The site on this target poses a mixed chemical problem. Much of it is greasy: M57, M133, Y101, F105 and a run of prolines offer broad nonpolar surface. Set among that surface are charged groups, notably the acid E48, which sits close to M98, I125, I151 and Y173, and the base R160. A binder has to cover the first kind of surface without leaving the second kind unsatisfied.

The target is the tryptophan synthase alpha chain from bacteria, the subunit that releases indole from indole-3-glycerol phosphate. The binder is a nanobody, a single antibody domain that contacts its target mainly through three loops, CDR1, CDR2 and CDR3. Every structure and every outcome described here is computed, and none has been measured at the bench. Residues are numbered sequentially along each chain as shown.

Target sequence: MTLEKILREKKKDKDILLMTHIVLGYPSFAANREVIEQMVKNGVDCIEMQIPFSEPMADGPVILKANQESLARGTRVAQCFDFAREMTRKHQIPFLFMTYYNIVFKYGEERFFQDAKEAGIKGLIVPDLPPEMGEDYFAYAEQYQLAPIIIYAPTSTPERMKTLAGSATGFIYCAARRGVTGNNSALDENFDNYLSNCRAATTLPLAVGFGIKSKADVQALIGKADMAVIGSQTIRLVDENGPKAVGPFVASLR

Starting nanobody: QVQLQESGGGLVQAGGSLRLSCAASGSTFGIVVMGWYRQAPGKQRELVAAIMPSGITYYANSVKGRFTISRDNAANTVYLQMNSLKPEDTAVYYCNVLQLLGLKLGEQYWGQGTQVTVSS

This is the structural model for those sequences.
Amino acid sequence: MTLEKILREKKKDKDILLMTHIVLGYPSFAANREVIEQMVKNGVDCIEMQIPFSEPMADGPVILKANQESLARGTRVAQCFDFAREMTRKHQIPFLFMTYYNIVFKYGEERFFQDAKEAGIKGLIVPDLPPEMGEDYFAYAEQYQLAPIIIYAPTSTPERMKTLAGSATGFIYCAARRGVTGNNSALDENFDNYLSNCRAATTLPLAVGFGIKSKADVQALIGKADMAVIGSQTIRLVDENGPKAVGPFVASLR
Amino acid sequence: QVQLQESGGGLVQAGGSLRLSCAASGSTFGIVVMGWYRQAPGKQRELVAAIMPSGITYYANSVKGRFTISRDNAANTVYLQMNSLKPEDTAVYYCNVLQLLGLKLGEQYWGQGTQVTVSS
């Protein structure tokens, strides 16, 4: 079953789906295993597993630190594939790799897709690869039936969004910034216009990330997006309160 | 905000060479991809070449072997060496950068464009 079909089926029974984020090997693979178990038990619908990289420019300081510390512990790409295989065999929700393009390139692009497919990964998020640079990447994604997740930004034009949707499967990642205007209605109107443009450009499920920290943040997306993306907040909770804090937090988002 | 300053376009005979440069200034932290697009009259803008901080490059098939992209990471400057120019290379060339800002948010910035004209 394709990633898109899995998400559409899950959406029938939920007001909105939840996707969460981990950094592989941070604080350890043992902690990752416990965190994922807490996430799955408490209703997370999709997990993006980030392969640690030395220059994670698409990420803020919490995730940057997590990448650096995972590498300092000696996390290797091969271990990430082994762990992914274990998780996809154990749990019934879709797992994605998130990675920077240099990792895919150094690994061998086709080999990366082949091994990701064999590990049970359903899609890839590669935030530093502009789609125009990715001719081979998208060809391998199609060949190995892994979803090449496309990222929209608020600065993407409607025409650009339609063009990008032609290369996408699985879902569209609608990136956004919470900004300094949390209670300011001007950003809310622009945010709604952005999501309306995203919806008009594609029939794929829309996943939205804007620094989600609370139930209110998730509720603001109901009726506007199909999946809410929780990034650094779960990592903060692990840092502050340990892996077991993740379950209650995720449960509280619904 | 990122500002892009392009230079190096002009008129050249077929078989000749030009070197484009583009300096990024302003809030340049998080710039990961620098590159060049071009747009010929009546055609859509197309990616010509791009380069990542690691040195990984991309080239459109129509320019492979003739164009070389490079960057100076310390100067936030990208260069396009265009050799063996053909009349079909005639276009406005635009510098482009992708800046990553966390939350997978990417911002693209564009230069003003510089005309390259290759006469037969």

In the starting model, CDR1 places F29 and V32 on target M57, and V33 on P130 and M133. In CDR2, M52 and I56 cover the Y101 side of the site. CDR3 goes deepest: its K104 forms a salt bridge with target E48, while L100, L103 and L105 pack around it. This design is the first parent; each trial changes one residue of the current parent.

Trial 1 makes the mutation L105->P in CDR3. In the parent, L105 lies against target P154, A175 and R177. The modelled interaction gets much weaker, and the parent stays. With P105 the model no longer settles on a reliable placement, so there are no new contacts to read. Proline is rigid and smaller than leucine, which probably suits neither the loop nor the nonpolar contact here.

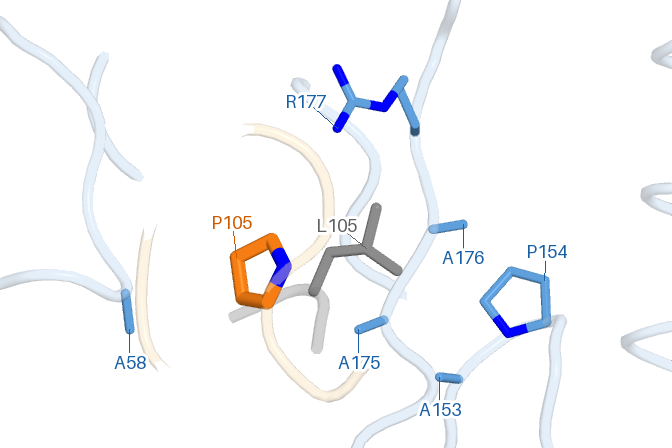
Close-up of L105->P, with the variant laid onto the earlier design's pose: old side chain gray, new one orange, and target residues A58, A153, P154, A175, A176 and R177 blue. The close-ups each come from a single predicted structure, whose polar contacts are dashed; the text goes by what most predictions agree on, which may be fewer bonds.

Trial 2 turns to the start of CDR3 with the mutation L98->V. L98 has only light contact with target P127 and P130. The calculation disfavors the change, and the parent is kept. V98 still grazes P130 but no longer reaches P127. A likely reason is size: valine is nonpolar too, but it offers less surface to the prolines.

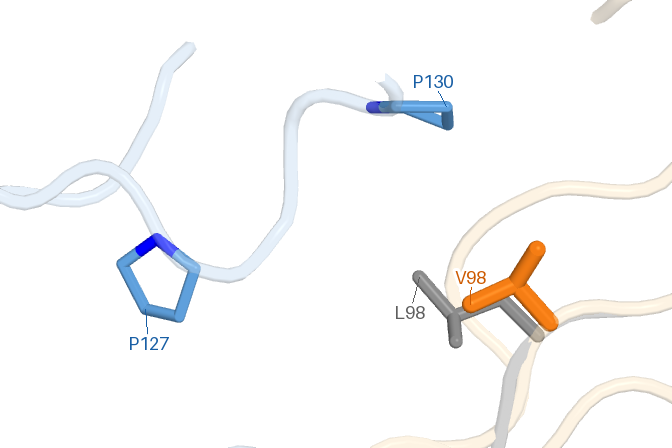
Close-up of L98->V, with target residues P127 and P130 drawn.

Trial 3 makes the mutation Q108->Y near the end of CDR3, where Q108 comes close to target R160 without a firm contact. The predicted effect is positive, and Y108 is carried forward in a new parent. Y108 now lies on P130 and hydrogen-bonds to R160, while the neighbouring binder residue E107 gains contact with T155. Tyrosine plausibly suits this spot because it combines an aromatic ring for the proline with a polar hydroxyl.

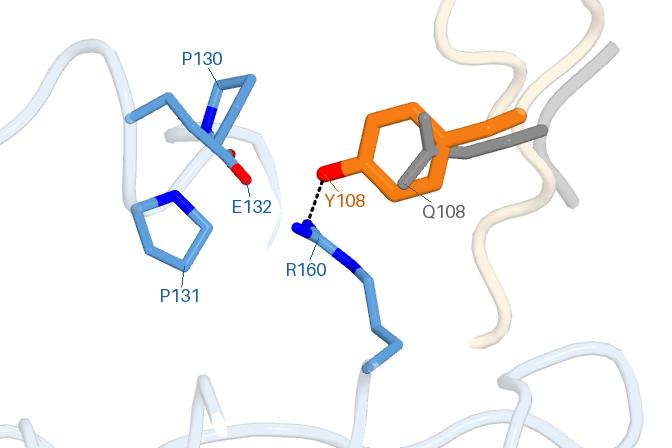
Close-up of Q108->Y, with target residues P130, P131, E132 and R160 drawn.

Trial 4 returns to position 98, now in the Y108 parent, with the mutation L98->G. Here L98 packs against target P130. The change is strongly disfavored by the calculation, and the parent remains. G98 has no lasting contact with the target, and L105 also loses its contact with A153. Glycine has no side chain to cover the proline, which fits the milder loss seen with valine.

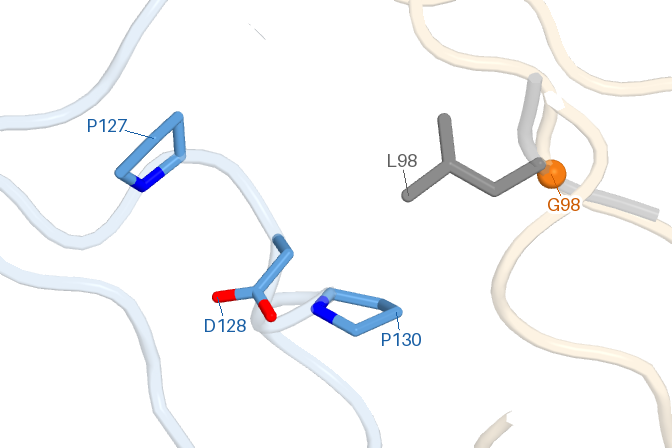
Close-up of L98->G, with target residues P127, D128 and P130 drawn.

Trial 5 makes the mutation G106->Q, also in CDR3. G106 sits near target A153 and T155 but makes little of either. The modelled interaction gets stronger, and Q106 joins Y108 in the new parent. The Q106 side chain hydrogen-bonds to the backbone of P127 and packs on I151. Nearby, L103 gains G211 and L105 gives up A153, while E107 exchanges its packing on T155 for a hydrogen bond to the same residue. The likely benefit is a side chain that has both polar and nonpolar parts where there was none.

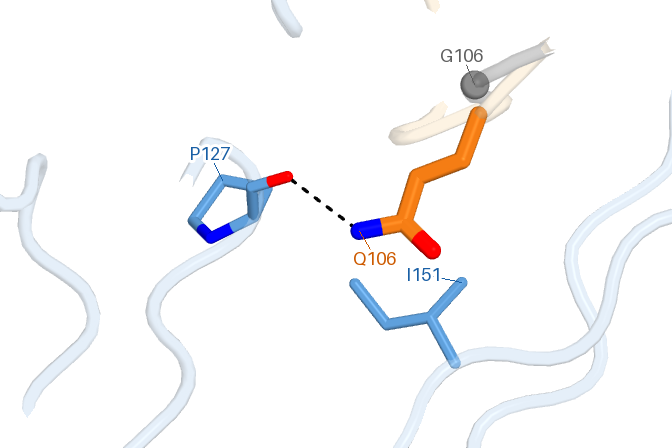
Close-up of G106->Q, with target residues P127 and I151 drawn.

Trial 6 moves to CDR1 with the mutation G30->W; G30 only brushes target M57. The predicted effect is close to neutral, and the parent is unchanged. W30 does pack on M57, but L47 loses M133 and L98 loses D128. The new aromatic contact is perhaps offset by those losses.

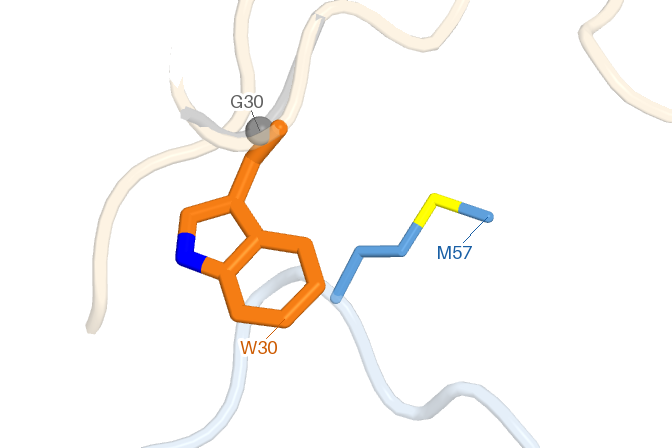
Close-up of G30->W, with target residue M57 drawn.

Trial 7 makes the mutation I56->Q in CDR2, where I56 packs on target Y101 and F105. The modelled interaction becomes weaker, so I56 stays. Q56 still touches both aromatic residues, so the list of contacts alone does not explain the result. Polarity may: an amide is a poorer match than a hydrocarbon side chain for an aromatic surface.

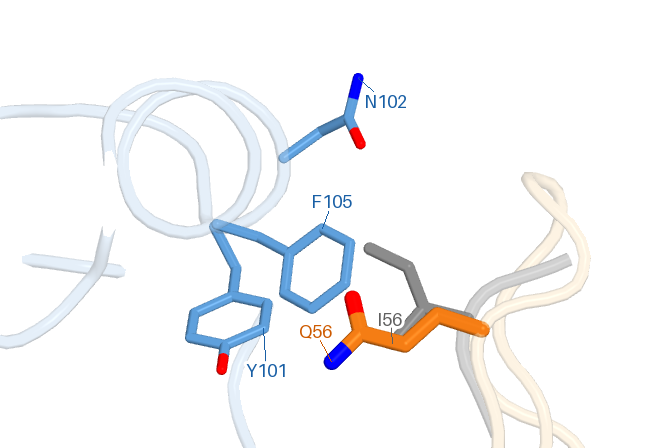
Close-up of I56->Q, with target residues Y101, N102 and F105 drawn.

Trial 8 stays at that position with the mutation I56->G, which starts from the same packing on Y101 and F105. This time the calculation disfavors the change by a wide margin, and the parent holds. G56 keeps no stable contact with the target, and Y58, also in CDR2, loses M133. Removing the side chain probably uncovers the aromatic patch, a larger loss than making that side chain polar.

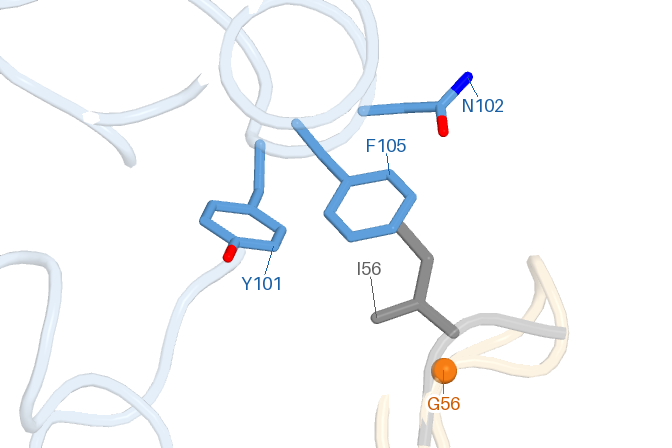
Close-up of I56->G, with target residues Y101, N102 and F105 drawn.

Trial 9 makes the mutation Y108->D. In the current parent, Y108 sits lightly against target P130, P131 and R160. The predicted effect is negative, and Y108 is retained. D108 has no steady contact at all, and L47 loses M133 while L98 loses D128. An acid might be expected to pair with R160, but the model shows no such pairing; the loss of the aromatic ring beside the prolines is the likelier cause.

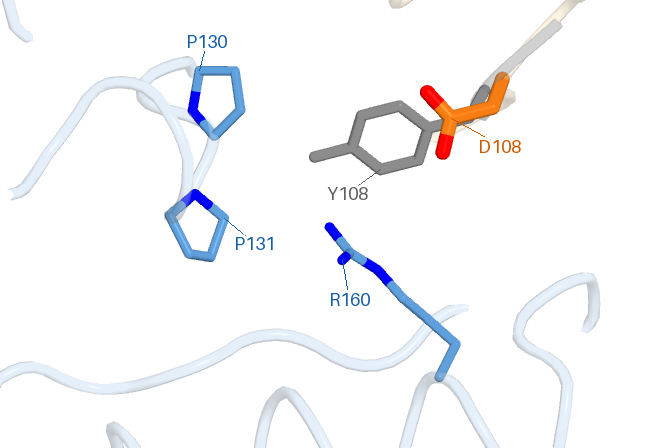
Close-up of Y108->D, with target residues P130, P131 and R160 drawn.

Trial 10 makes the mutation G102->N in CDR3, where G102 skims target A58, D59 and G60. The calculation neither favors nor disfavors it to any real degree, and the parent carries on. The backbone of N102 hydrogen-bonds with the backbone of A58, so this bond does not come from the asparagine side chain. L103 shifts, gaining D59 and I63 but losing F210 and G211, and K104 loses M98. The gains and losses may roughly cancel.

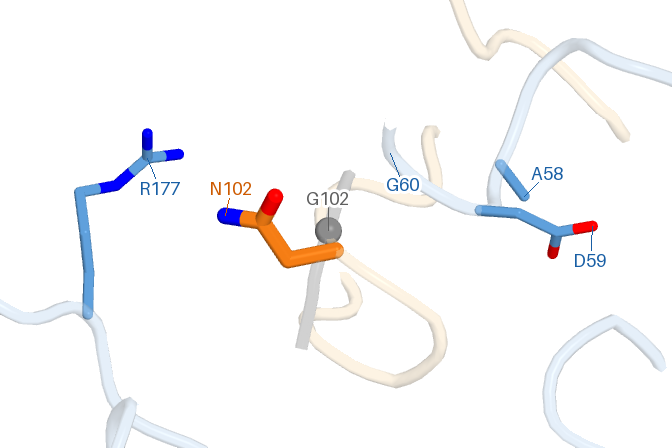
Close-up of G102->N, with target residues A58, D59, G60 and R177 drawn.

Trial 11 makes the mutation Q106->H. Q106 hydrogen-bonds to the backbone of target P127 and packs on I151. The modelled interaction weakens, and Q106 stays. Yet H106 keeps both of those contacts. Elsewhere L47 loses M133, L98 loses D128 and L103 loses G211, but the first two losses also accompany the neutral G30->W. The contacts therefore leave this result unexplained.

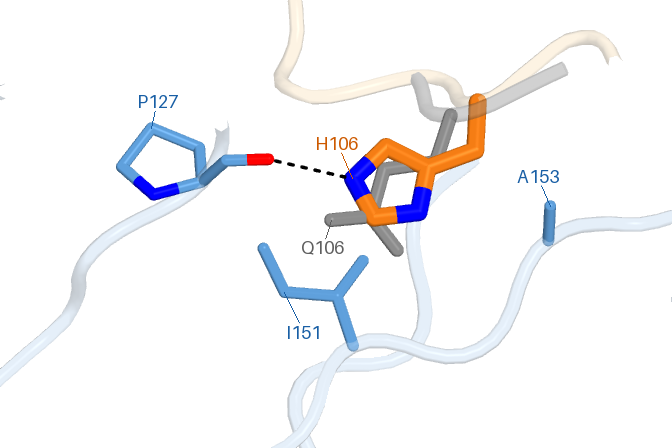
Close-up of Q106->H, with target residues P127, I151 and A153 drawn.

Trial 12 makes the mutation S54->G in CDR2, where S54 only just meets target N102. The predicted effect is about nil, and the parent is unchanged. G54 has no lasting contact with the target. So little contact was there to begin with that losing it plausibly costs little.

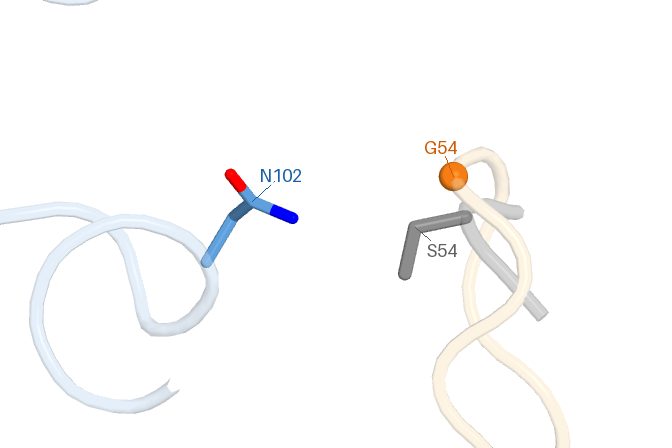
Close-up of S54->G, with target residue N102 drawn.

Trial 13 makes the mutation K104->A at the deep end of CDR3. K104 forms the salt bridge with target E48 and packs on M98, I125, I151 and Y173. The modelled interaction gets much weaker, and K104 is kept. A104 rests instead on A175, A176 and R177; L103 loses F210 and G211, and E107 loses its hydrogen bond to T155. Alanine removes both length and charge, so this trial cannot say which matters more.

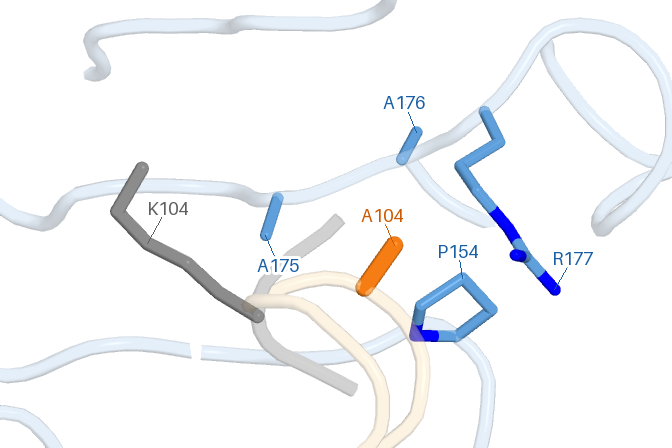
Close-up of K104->A, with the old binder laid onto the new pose and target residues P154, A175, A176 and R177 drawn.

Trial 14 makes the mutation K104->M, replacing the same salt bridge and packing with a long, uncharged side chain. The calculation rates it about level with the parent, which stays in place. M104 packs on M98, P127 and Y173, and its backbone hydrogen-bonds with that of A58; L103 loses G211. Nonpolar packing by a long side chain apparently makes up for the missing charge, which suggests that alanine fails largely because it is short.

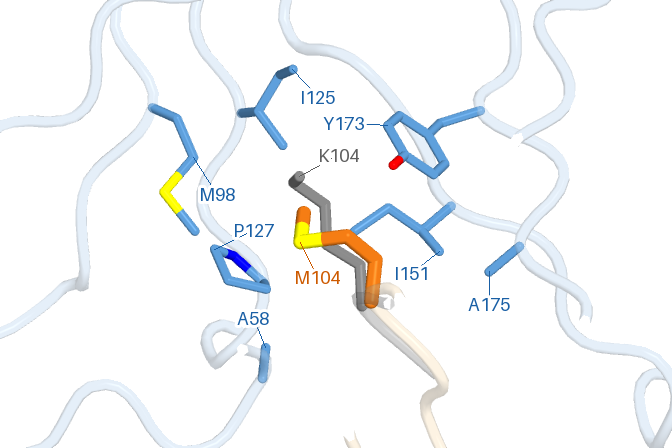
Close-up of K104->M, with target residues A58, M98, I125, P127, I151, Y173 and A175 drawn.

The best design overall is therefore the parent carrying Q108->Y and G106->Q, and its predicted binding is far better than that of the starting nanobody.

Final nanobody: QVQLQESGGGLVQAGGSLRLSCAASGSTFGIVVMGWYRQAPGKQRELVAAIMPSGITYYANSVKGRFTISRDNAANTVYLQMNSLKPEDTAVYYCNVLQLLGLKLQEYYWGQGTQVTVSS

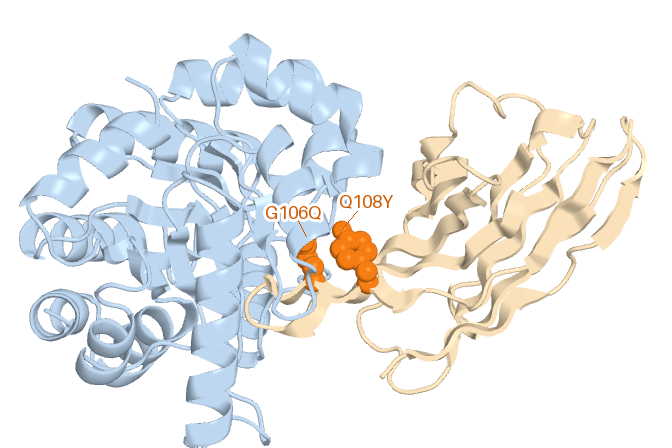
The whole final complex, with the target in pale blue, the binder in pale orange, and the side chains that differ from the start as orange spheres.

For this target, the predictions favor a CDR3 that fills the site with side chains of the right length. Position 104 wants a long one: lysine pairs with E48, methionine does about as well without charge, and alanine is too small. Position 98 wants leucine's full nonpolar bulk against the prolines, and position 108 favors tyrosine over glutamine or aspartate. At 106, glutamine is preferred to glycine and to histidine, though the second preference has no clear cause. Position 105 should not be proline; whether the lost leucine or the stiffened backbone matters more is untested. In CDR2, position 56 needs a nonpolar side chain for Y101 and F105, since a polar one is predicted to cost something and none at all to cost much more. Positions 30, 54 and 102 look tolerant of the single changes tried. F29, V32, V33, M52, L100 and L103 also line the modelled interface, but no trial changes them, so their importance remains an inference from contacts alone.